User: The site here includes the target's only histidine, set among a row of largely nonpolar strands. The target is the mannitol/fructose-specific IIA domain of a Vibrionales phosphotransferase system, and the binder is an 81-residue minibinder with three helices.

Target sequence: MITQLTNVNLINNNLQANNKKELFEELAGMLFENNRISSKEAFLADIEIRESQSITSMDGIAYPHSKSKAVTEPAIAVGVKREGIEYGDEDGINPTVFFMIASPDNKGGIEL

Starting binder: EEEEEEEEGMSEEVRIMIEMIDALLDYIVRLLFEVMGEEEDPEDRERIRRIFRRAKRRFRRRIAGHEDRDIFEDFMSLLEN

Structure prediction before any mutation:
């Protein structure tokens, strides 16, 4: 259900991050604090691998995302940085709204 | 070709994904405004509405055009519950 993917505890309308690395850390921290990932470091490593394949932003938003074995419950962390964060996208627009999407890597195959 | 002539099998699965992403984005906007509260600058709310409206259009295009295939697969995985 959509309402299981995110809630007010996974929303931060005033991100403190000032760059892309801090942004990933802040959003992953929210996922960790809400028991959606088992390890920030492991999840962030997978996020960075995925982001290296293509920049995940468009028209004022960014959606860093990954399947990861660190994801224990599928979730989306949402953040707003009004000043925008340099993201490196081809549009040259610094996104101000961010969705970090955490997807389980082997959820369907493991009953645990 | 018409809007109806879109690829049907893929259009059906893609259409369902687009509608669910639209619903997800609408839900996120409601949550965002709840967190922001009533005293938040009305200009910020309108800017956020504009950003999300544009995001819906852009996600629709990318998914229908099979761009960002991995995000399509990620959304499918999230929604298979």
């Amino acid at each position: 259900m959509i309402t299981q993917l995110t809630n007010v505890n996974l929303i931060n309308n005033n991100l403190q991050a000032n760059n892309k690395k801090e942004l990933f850390e802040e959003l992953a921290g929210m996922l960790f604090e809400n028991n959606r990932i088992s390890s920030k470091e492991a999840f962030l490593a997978d996020i960075e691998i995925r982001e290296s394949q293509s920049i995940t932003s468009m028209d004022g938003i960014a959606y860093p995302h990954s399947k990861s074995k660190a994801v224990t419950e599928p979730a989306i962390a949402v953040g707003v940085k009004r000043e925008g964060i340099e993201y490196g996208d081809e549009d040259g627009i610094n996104p101000t709204v961010f969705f970090m999407i955490a997807s389980p890597d082997n959820k369907g195959g493991i009953e645990l | 070709e018409e809007e109806e002539e879109e690829e049907e099998g893929m259009s059906e699965e893609v259409r369902i994904m687009i509608e669910m992403i639209d619903a997800l984005l609408d839900y996120i906007v409601r949550l965002l405004f709840e967190v922001m509260g009533e005293e938040e600058d009305p200009e910020d709310r309108e800017r956020i509405r504009r950003i999300f409206r544009r995001a819906k259009r852009r996600f629709r295009r990318r998914i229908a055009g099979h761009e960002d295939r991995d995000i399509f697969e990620d959304f499918m995985s999230l929604l298979e519950n």

How should I read the comparisons between variants?

Advisor: All structures and outcomes here are computed, and none has been checked by experiment. Each variant carries one mutation and is compared with the template, the best design so far.

User: What does p.Leu25Gly do in the binder's first helix?

Advisor: Predicted affinity decreases. Binder Leu25 rests against target Phe99, whereas glycine has no side chain and makes no lasting contact. Less cover for that aromatic ring is a likely cause, and glycine may also loosen the helix.

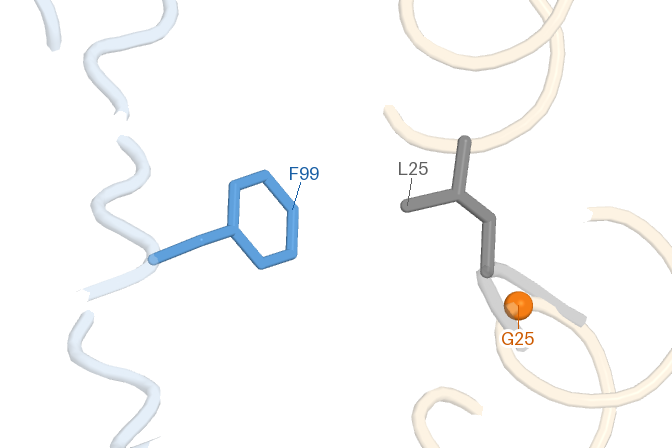
Binder p.Leu25Gly beside target Phe99, with the old side chain in gray, the new residue in orange and the target's residues in blue. These views use one predicted model apiece and draw its polar contacts as dashes; a bond that most other predictions lack is treated as absent in the text.

User: And p.Phe59Pro, in the second helix?

Advisor: It brings a large decrease in predicted affinity. Binder Phe59 lies against target Met58, Ile61 and Tyr63, but with proline the complex cannot be modelled with confidence. Proline removes the aromatic ring and lacks the backbone NH that a helix needs, so both packing and fold may suffer.

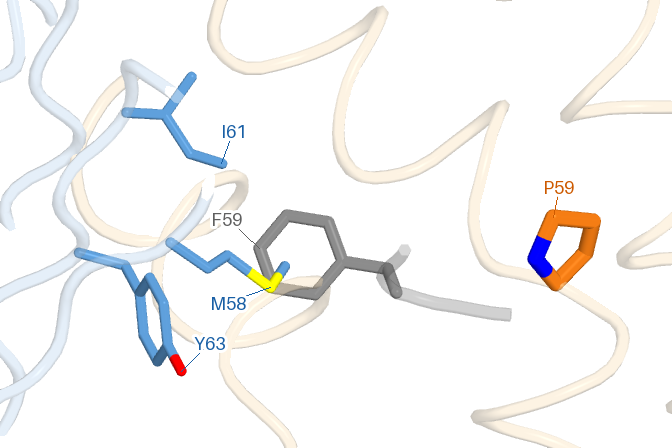
Binder p.Phe59Pro, laid onto the template's pose, with target Met58, Ile61 and Tyr63.

User: How does p.Glu34Met fare in the first helix?

Advisor: Predicted affinity is essentially unchanged, so the template stays. Glutamate and methionine both touch target Val8, which suggests that this contact is indifferent to the charge at the tip of the side chain.

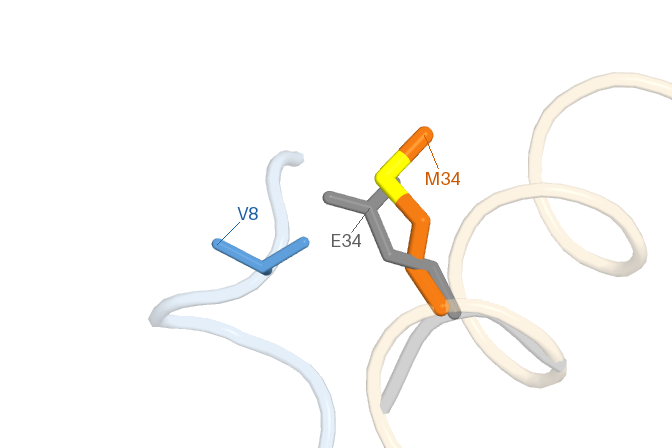
Binder p.Glu34Met next to target Val8.

User: What about p.Phe52Tyr in the second helix?

Advisor: This variant decreases predicted affinity. Binder Phe52 sits against target Val97 and Phe99. Tyrosine keeps Phe99 but loses Val97, as does its binder neighbor Ile51, and other contacts rearrange. The added hydroxyl probably fits poorly on this nonpolar patch.

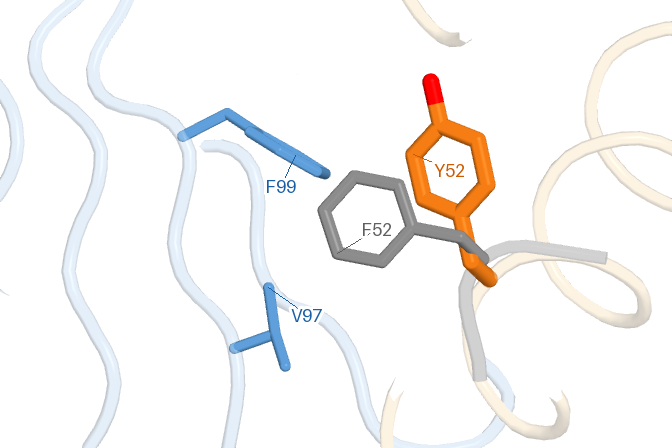
Binder p.Phe52Tyr with target Val97 and Phe99.

User: What happens with p.Ile71Leu in the third helix?

Advisor: Predicted affinity increases, and this variant becomes the template. Both side chains meet target Tyr63 and His65, so the contacts alone do not explain the gain. Leucine branches farther from the backbone and is more comfortable in a helix, which may help it settle against those rings.

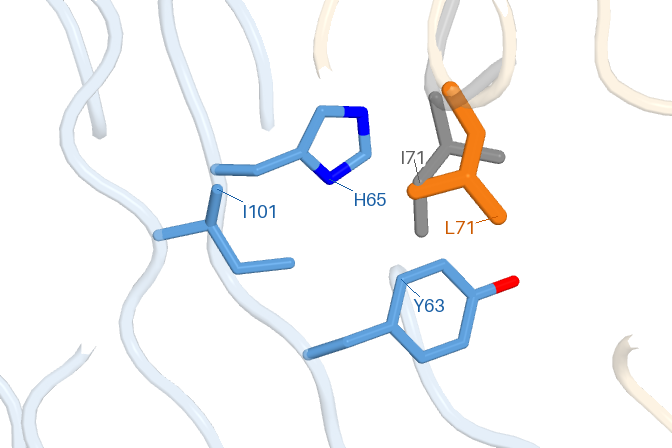
Binder p.Ile71Leu among target Tyr63, His65 and Ile101.

User: On that template, what does p.Phe59Leu do?

Advisor: There is a decrease in predicted affinity. Where binder Phe59 spans target Met58, Ile61 and Tyr63, leucine reaches only Met58. It is still hydrophobic, but apparently too small to cover the same surface.

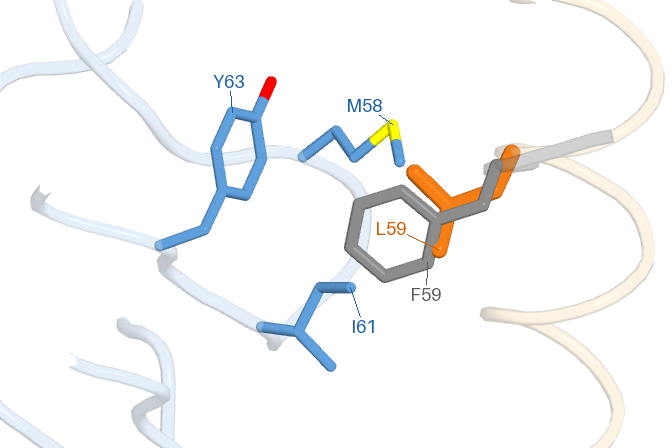
Binder p.Phe59Leu with target Met58, Ile61 and Tyr63.

User: And p.Leu71Lys?

Advisor: Predicted affinity decreases. Lysine stays against target Tyr63 but loses His65. Binder Phe59 also leaves Tyr63, and the salt bridge from binder Asp70 to target Arg50 breaks. A flexible, positively charged chain near that arginine plausibly unsettles the area.

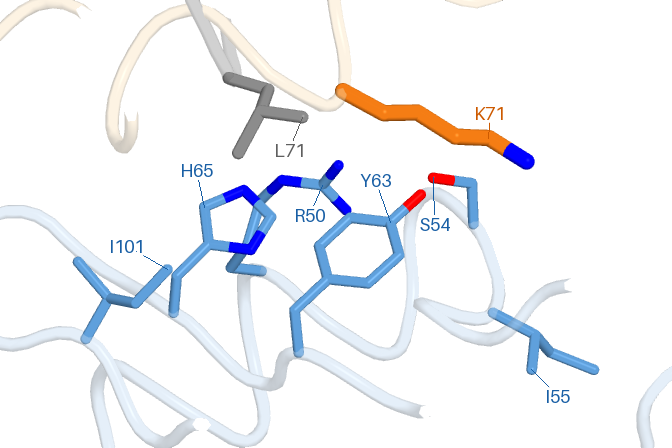
Binder p.Leu71Lys with target Arg50, Ser54, Ile55, Tyr63, His65 and Ile101.

User: Back in the first helix, how does p.Leu32Met compare?

Advisor: The mutation decreases predicted affinity. Binder Leu32 touches target Ile11 and Val80, while methionine holds only Ile11. Leucine's forked end seems to fill the space between them better than an unbranched chain.

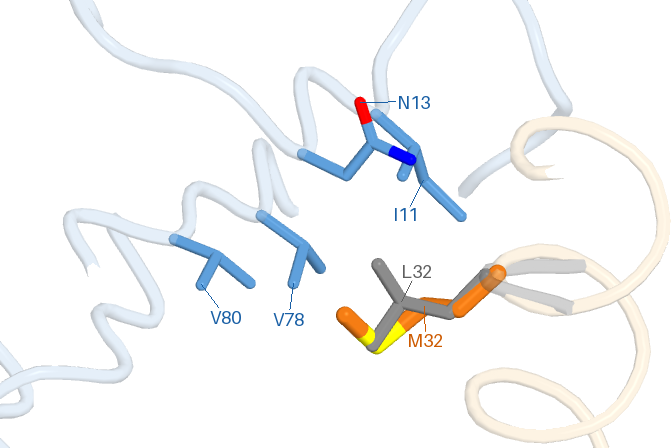
Binder p.Leu32Met with target Ile11, Asn13, Val78 and Val80.

User: What comes of p.Arg58Met in the second helix?

Advisor: It increases predicted affinity and is carried forward, joining Leu71 in the template. The arginine touches target Met58 and forms a salt bridge with target Asp59. The binder's new methionine gives up that bridge, keeps target Met58 and reaches Ile61 and Tyr63, so nonpolar packing appears to be worth more here than charge.

The neighbors adjust too. Binder Arg61 now pairs with target Asp59, and binder Phe59 moves off target Met58 and Ile61. Farther away, binder Glu40 loses its salt bridge to target Arg82.

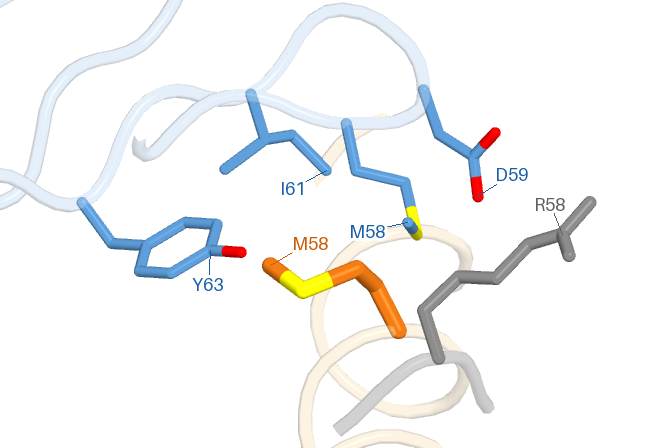
Binder p.Arg58Met with target Met58, Asp59, Ile61 and Tyr63.

User: One helical turn along, what about p.Arg62Gln?

Advisor: Predicted affinity holds about level, and the template keeps arginine. Glutamine preserves the hydrogen bond to target Tyr63 while losing contact with target Met58. Neither that contact nor the positive charge seems essential.

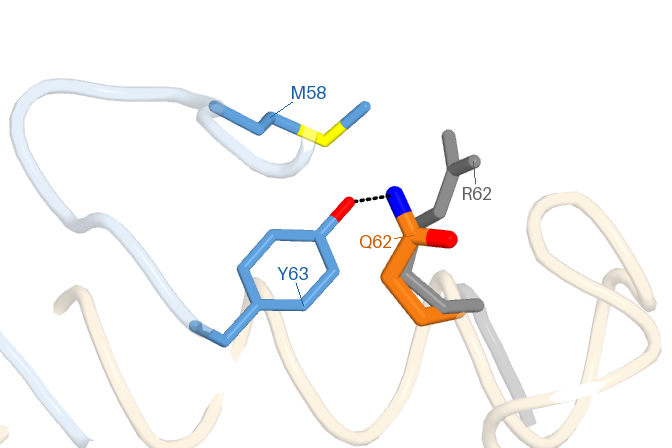
Binder p.Arg62Gln near target Met58 and Tyr63.

User: And p.Leu79Val, near the binder's C-terminus?

Advisor: It makes no real difference to predicted affinity and is not kept. Leucine only grazes target Leu5, and valine only grazes target Met1. A position so far out on the rim probably has little to gain or lose.

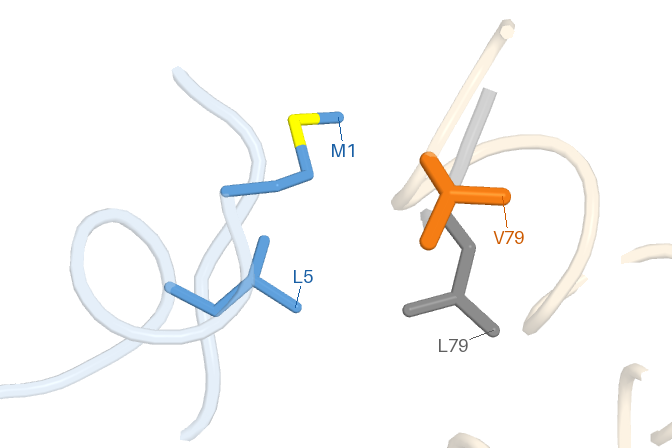
Binder p.Leu79Val near target Met1 and Leu5.

User: What does p.Leu78Met do next door?

Advisor: Predicted affinity stays much the same, so leucine remains. Binder Leu78 nestles among target Leu5, Pro74, Ala75, Ile76 and Ile101. Methionine trades Ala75 for Ala102 and Ser103 and keeps the rest. This pocket appears to accept either nonpolar shape, and reaching more residues brings no clear benefit.

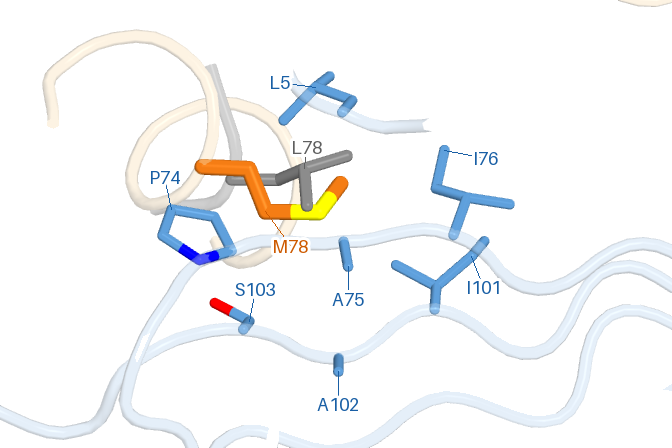
Binder p.Leu78Met among target Leu5, Pro74, Ala75, Ile76, Ile101, Ala102 and Ser103.

User: How about p.Ala55Thr in the second helix?

Advisor: The result is a decrease in predicted affinity. Binder Ala55 touches target Ile61. Threonine adds target Phe99, but binder Phe59 loses its own contact with that ring. The larger, partly polar side chain may crowd out a better partner, and its branching is less suited to a helix.

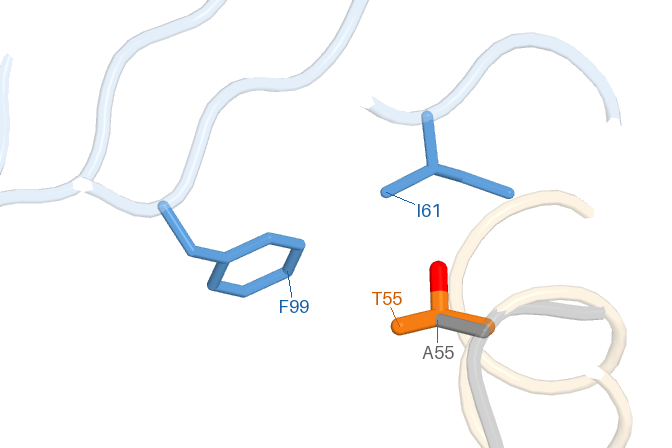
Binder p.Ala55Thr with target Ile61 and Phe99.

User: What is the effect of p.Leu71Met?

Advisor: Predicted affinity decreases. Methionine meets target Tyr63 and His65 just as leucine does, so its own contacts give no explanation. Elsewhere, binder Phe59 loses target Phe99 and binder Arg61 loses its bridge to target Asp59. Since isoleucine, lysine and methionine all trail leucine, exact shape probably matters as well as hydrophobicity.

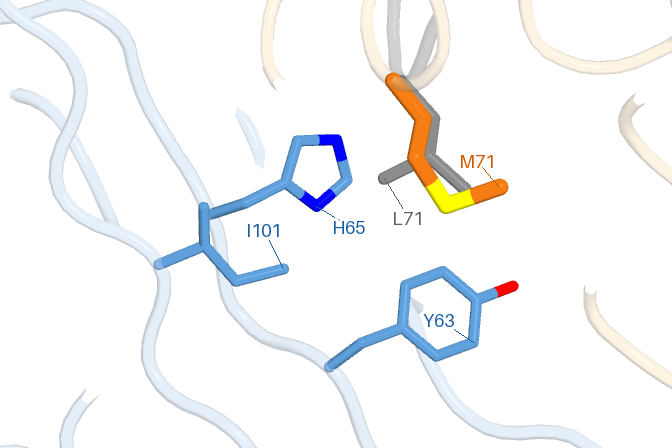
Binder p.Leu71Met among target Tyr63, His65 and Ile101.

User: What does p.Phe59Leu do now that the binder has methionine at position 58?

Advisor: Again predicted affinity decreases. In this template binder Phe59 lies against target Tyr63 and Phe99, and leucine maintains no contact with the target. The neighboring methionine does not seem to make the ring dispensable.

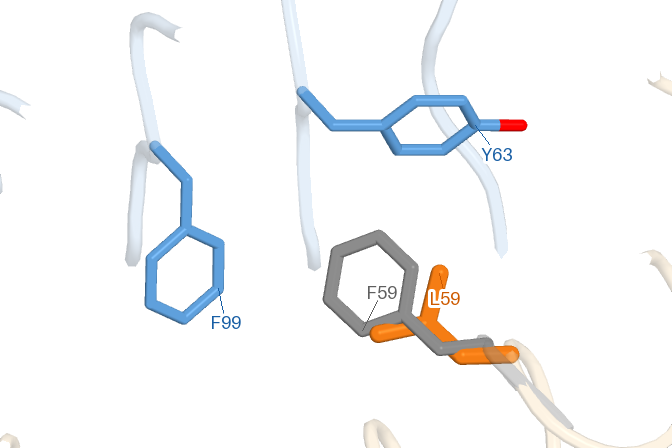
Binder p.Phe59Leu with target Tyr63 and Phe99.

User: And p.Met58Lys in the binder?

Advisor: That change decreases predicted affinity. Lysine keeps target Met58 and touches Asp59 without forming a salt bridge, but lets go of Ile61 and Tyr63. Binder Phe59 shifts back toward target Met58 and Ile61, leaving Phe99. Like the original arginine, lysine seems to lean toward the acidic loop residue and away from the nonpolar surface.

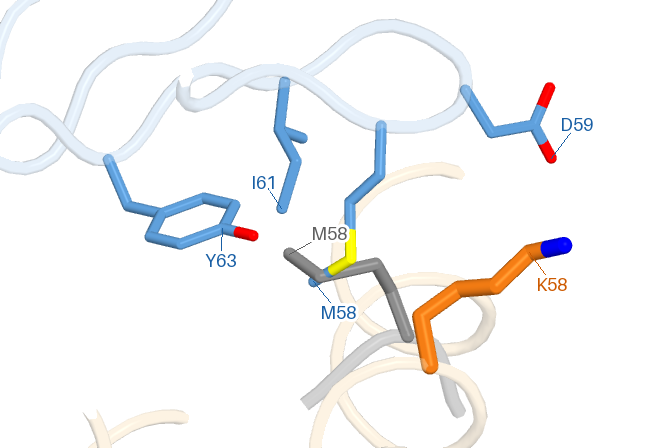
Binder p.Met58Lys with target Met58, Asp59, Ile61 and Tyr63.

User: What happens with p.Asp74His in the third helix?

Advisor: Predicted affinity decreases sharply. Binder Asp74 hydrogen-bonds to target His65, touches Ser66 and has a backbone hydrogen bond with Ser103. Histidine touches all of these plus Lys67 and still bonds to Ser103, but the hydrogen bond to His65 disappears. Binder Leu71 loses His65 as well. A compact, negatively charged acceptor probably suits this spot beside a histidine and a lysine much better than a bulky ring.

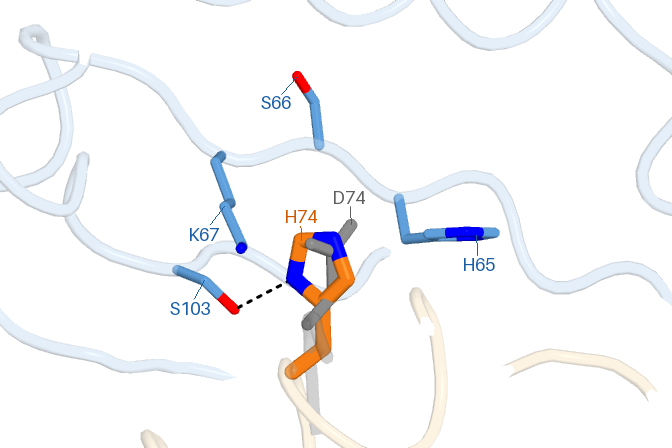
Binder p.Asp74His with target His65, Ser66, Lys67 and Ser103.

User: How does p.Met20Val fare in the first helix?

Advisor: Predicted affinity scarcely moves, and the template is unchanged. Either residue just brushes target Ile2, and no other contact shifts, as expected for a peripheral position.

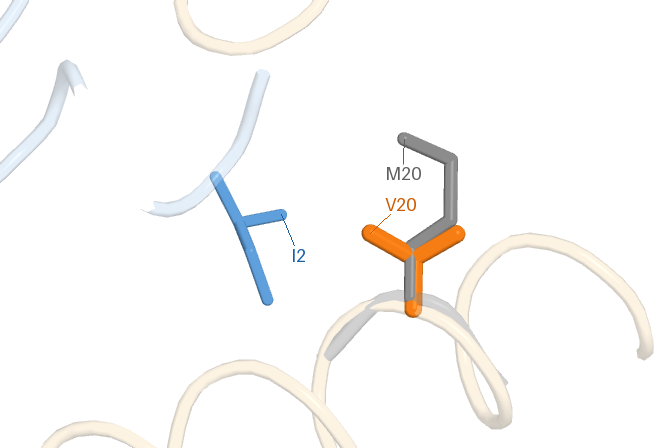
Binder p.Met20Val near target Ile2.

User: And p.Phe59Ile?

Advisor: The decrease in predicted affinity is large. Isoleucine retains neither of the phenylalanine's contacts with target Tyr63 and Phe99, and the bridge from binder Arg61 to target Asp59 is lost. Like leucine, it lacks the ring's reach. Branching close to the helix backbone may explain why it does worse still.

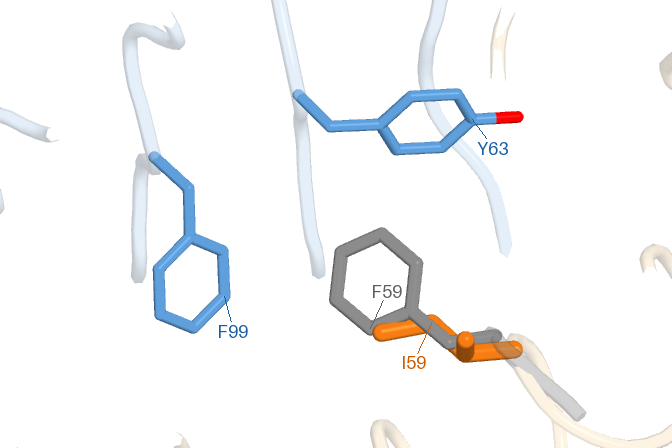
Binder p.Phe59Ile with target Tyr63 and Phe99.

User: Which design comes out best overall?

Advisor: The template carrying p.Ile71Leu and p.Arg58Met. Its predicted affinity is far higher than that of the starting design, and its interface is modelled with confidence.

Final binder: EEEEEEEEGMSEEVRIMIEMIDALLDYIVRLLFEVMGEEEDPEDRERIRRIFRRAKRMFRRRIAGHEDRDLFEDFMSLLEN

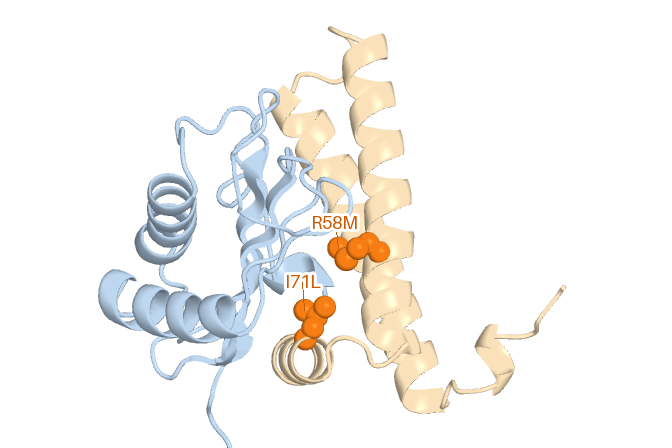
The whole final complex, with the target in pale blue, the binder in pale orange and the side chains that differ from the start as orange spheres.

User: So what does this target want from a binder?

Advisor: The predictions favor a closely fitted nonpolar core. In the first helix, that means binder Leu25 on target Phe99 and binder Leu32 between target Ile11 and Val80. In the second, it means binder Phe52 on target Val97 and Phe99, a small alanine at 55, methionine at 58 across target Met58, Ile61 and Tyr63, and phenylalanine at 59 against target Tyr63 and Phe99.

Around target His65, they favor leucine at binder position 71 and aspartate at 74 for the hydrogen bond. Binder position 78 takes leucine or methionine, and positions 20, 34, 62 and 79 tolerate the substitutions tried. Salt bridges to target Arg50, Asp59 and Arg82 border the core, although their value is not tested in isolation.

The changes that the predictions disfavor are positive charge at binder positions 58 and 71, hydroxyl-bearing replacements at 52 and 55, glycine at 25, and methionine in place of leucine at 32 or 71. The largest predicted losses come from proline or isoleucine at 59 and histidine at 74.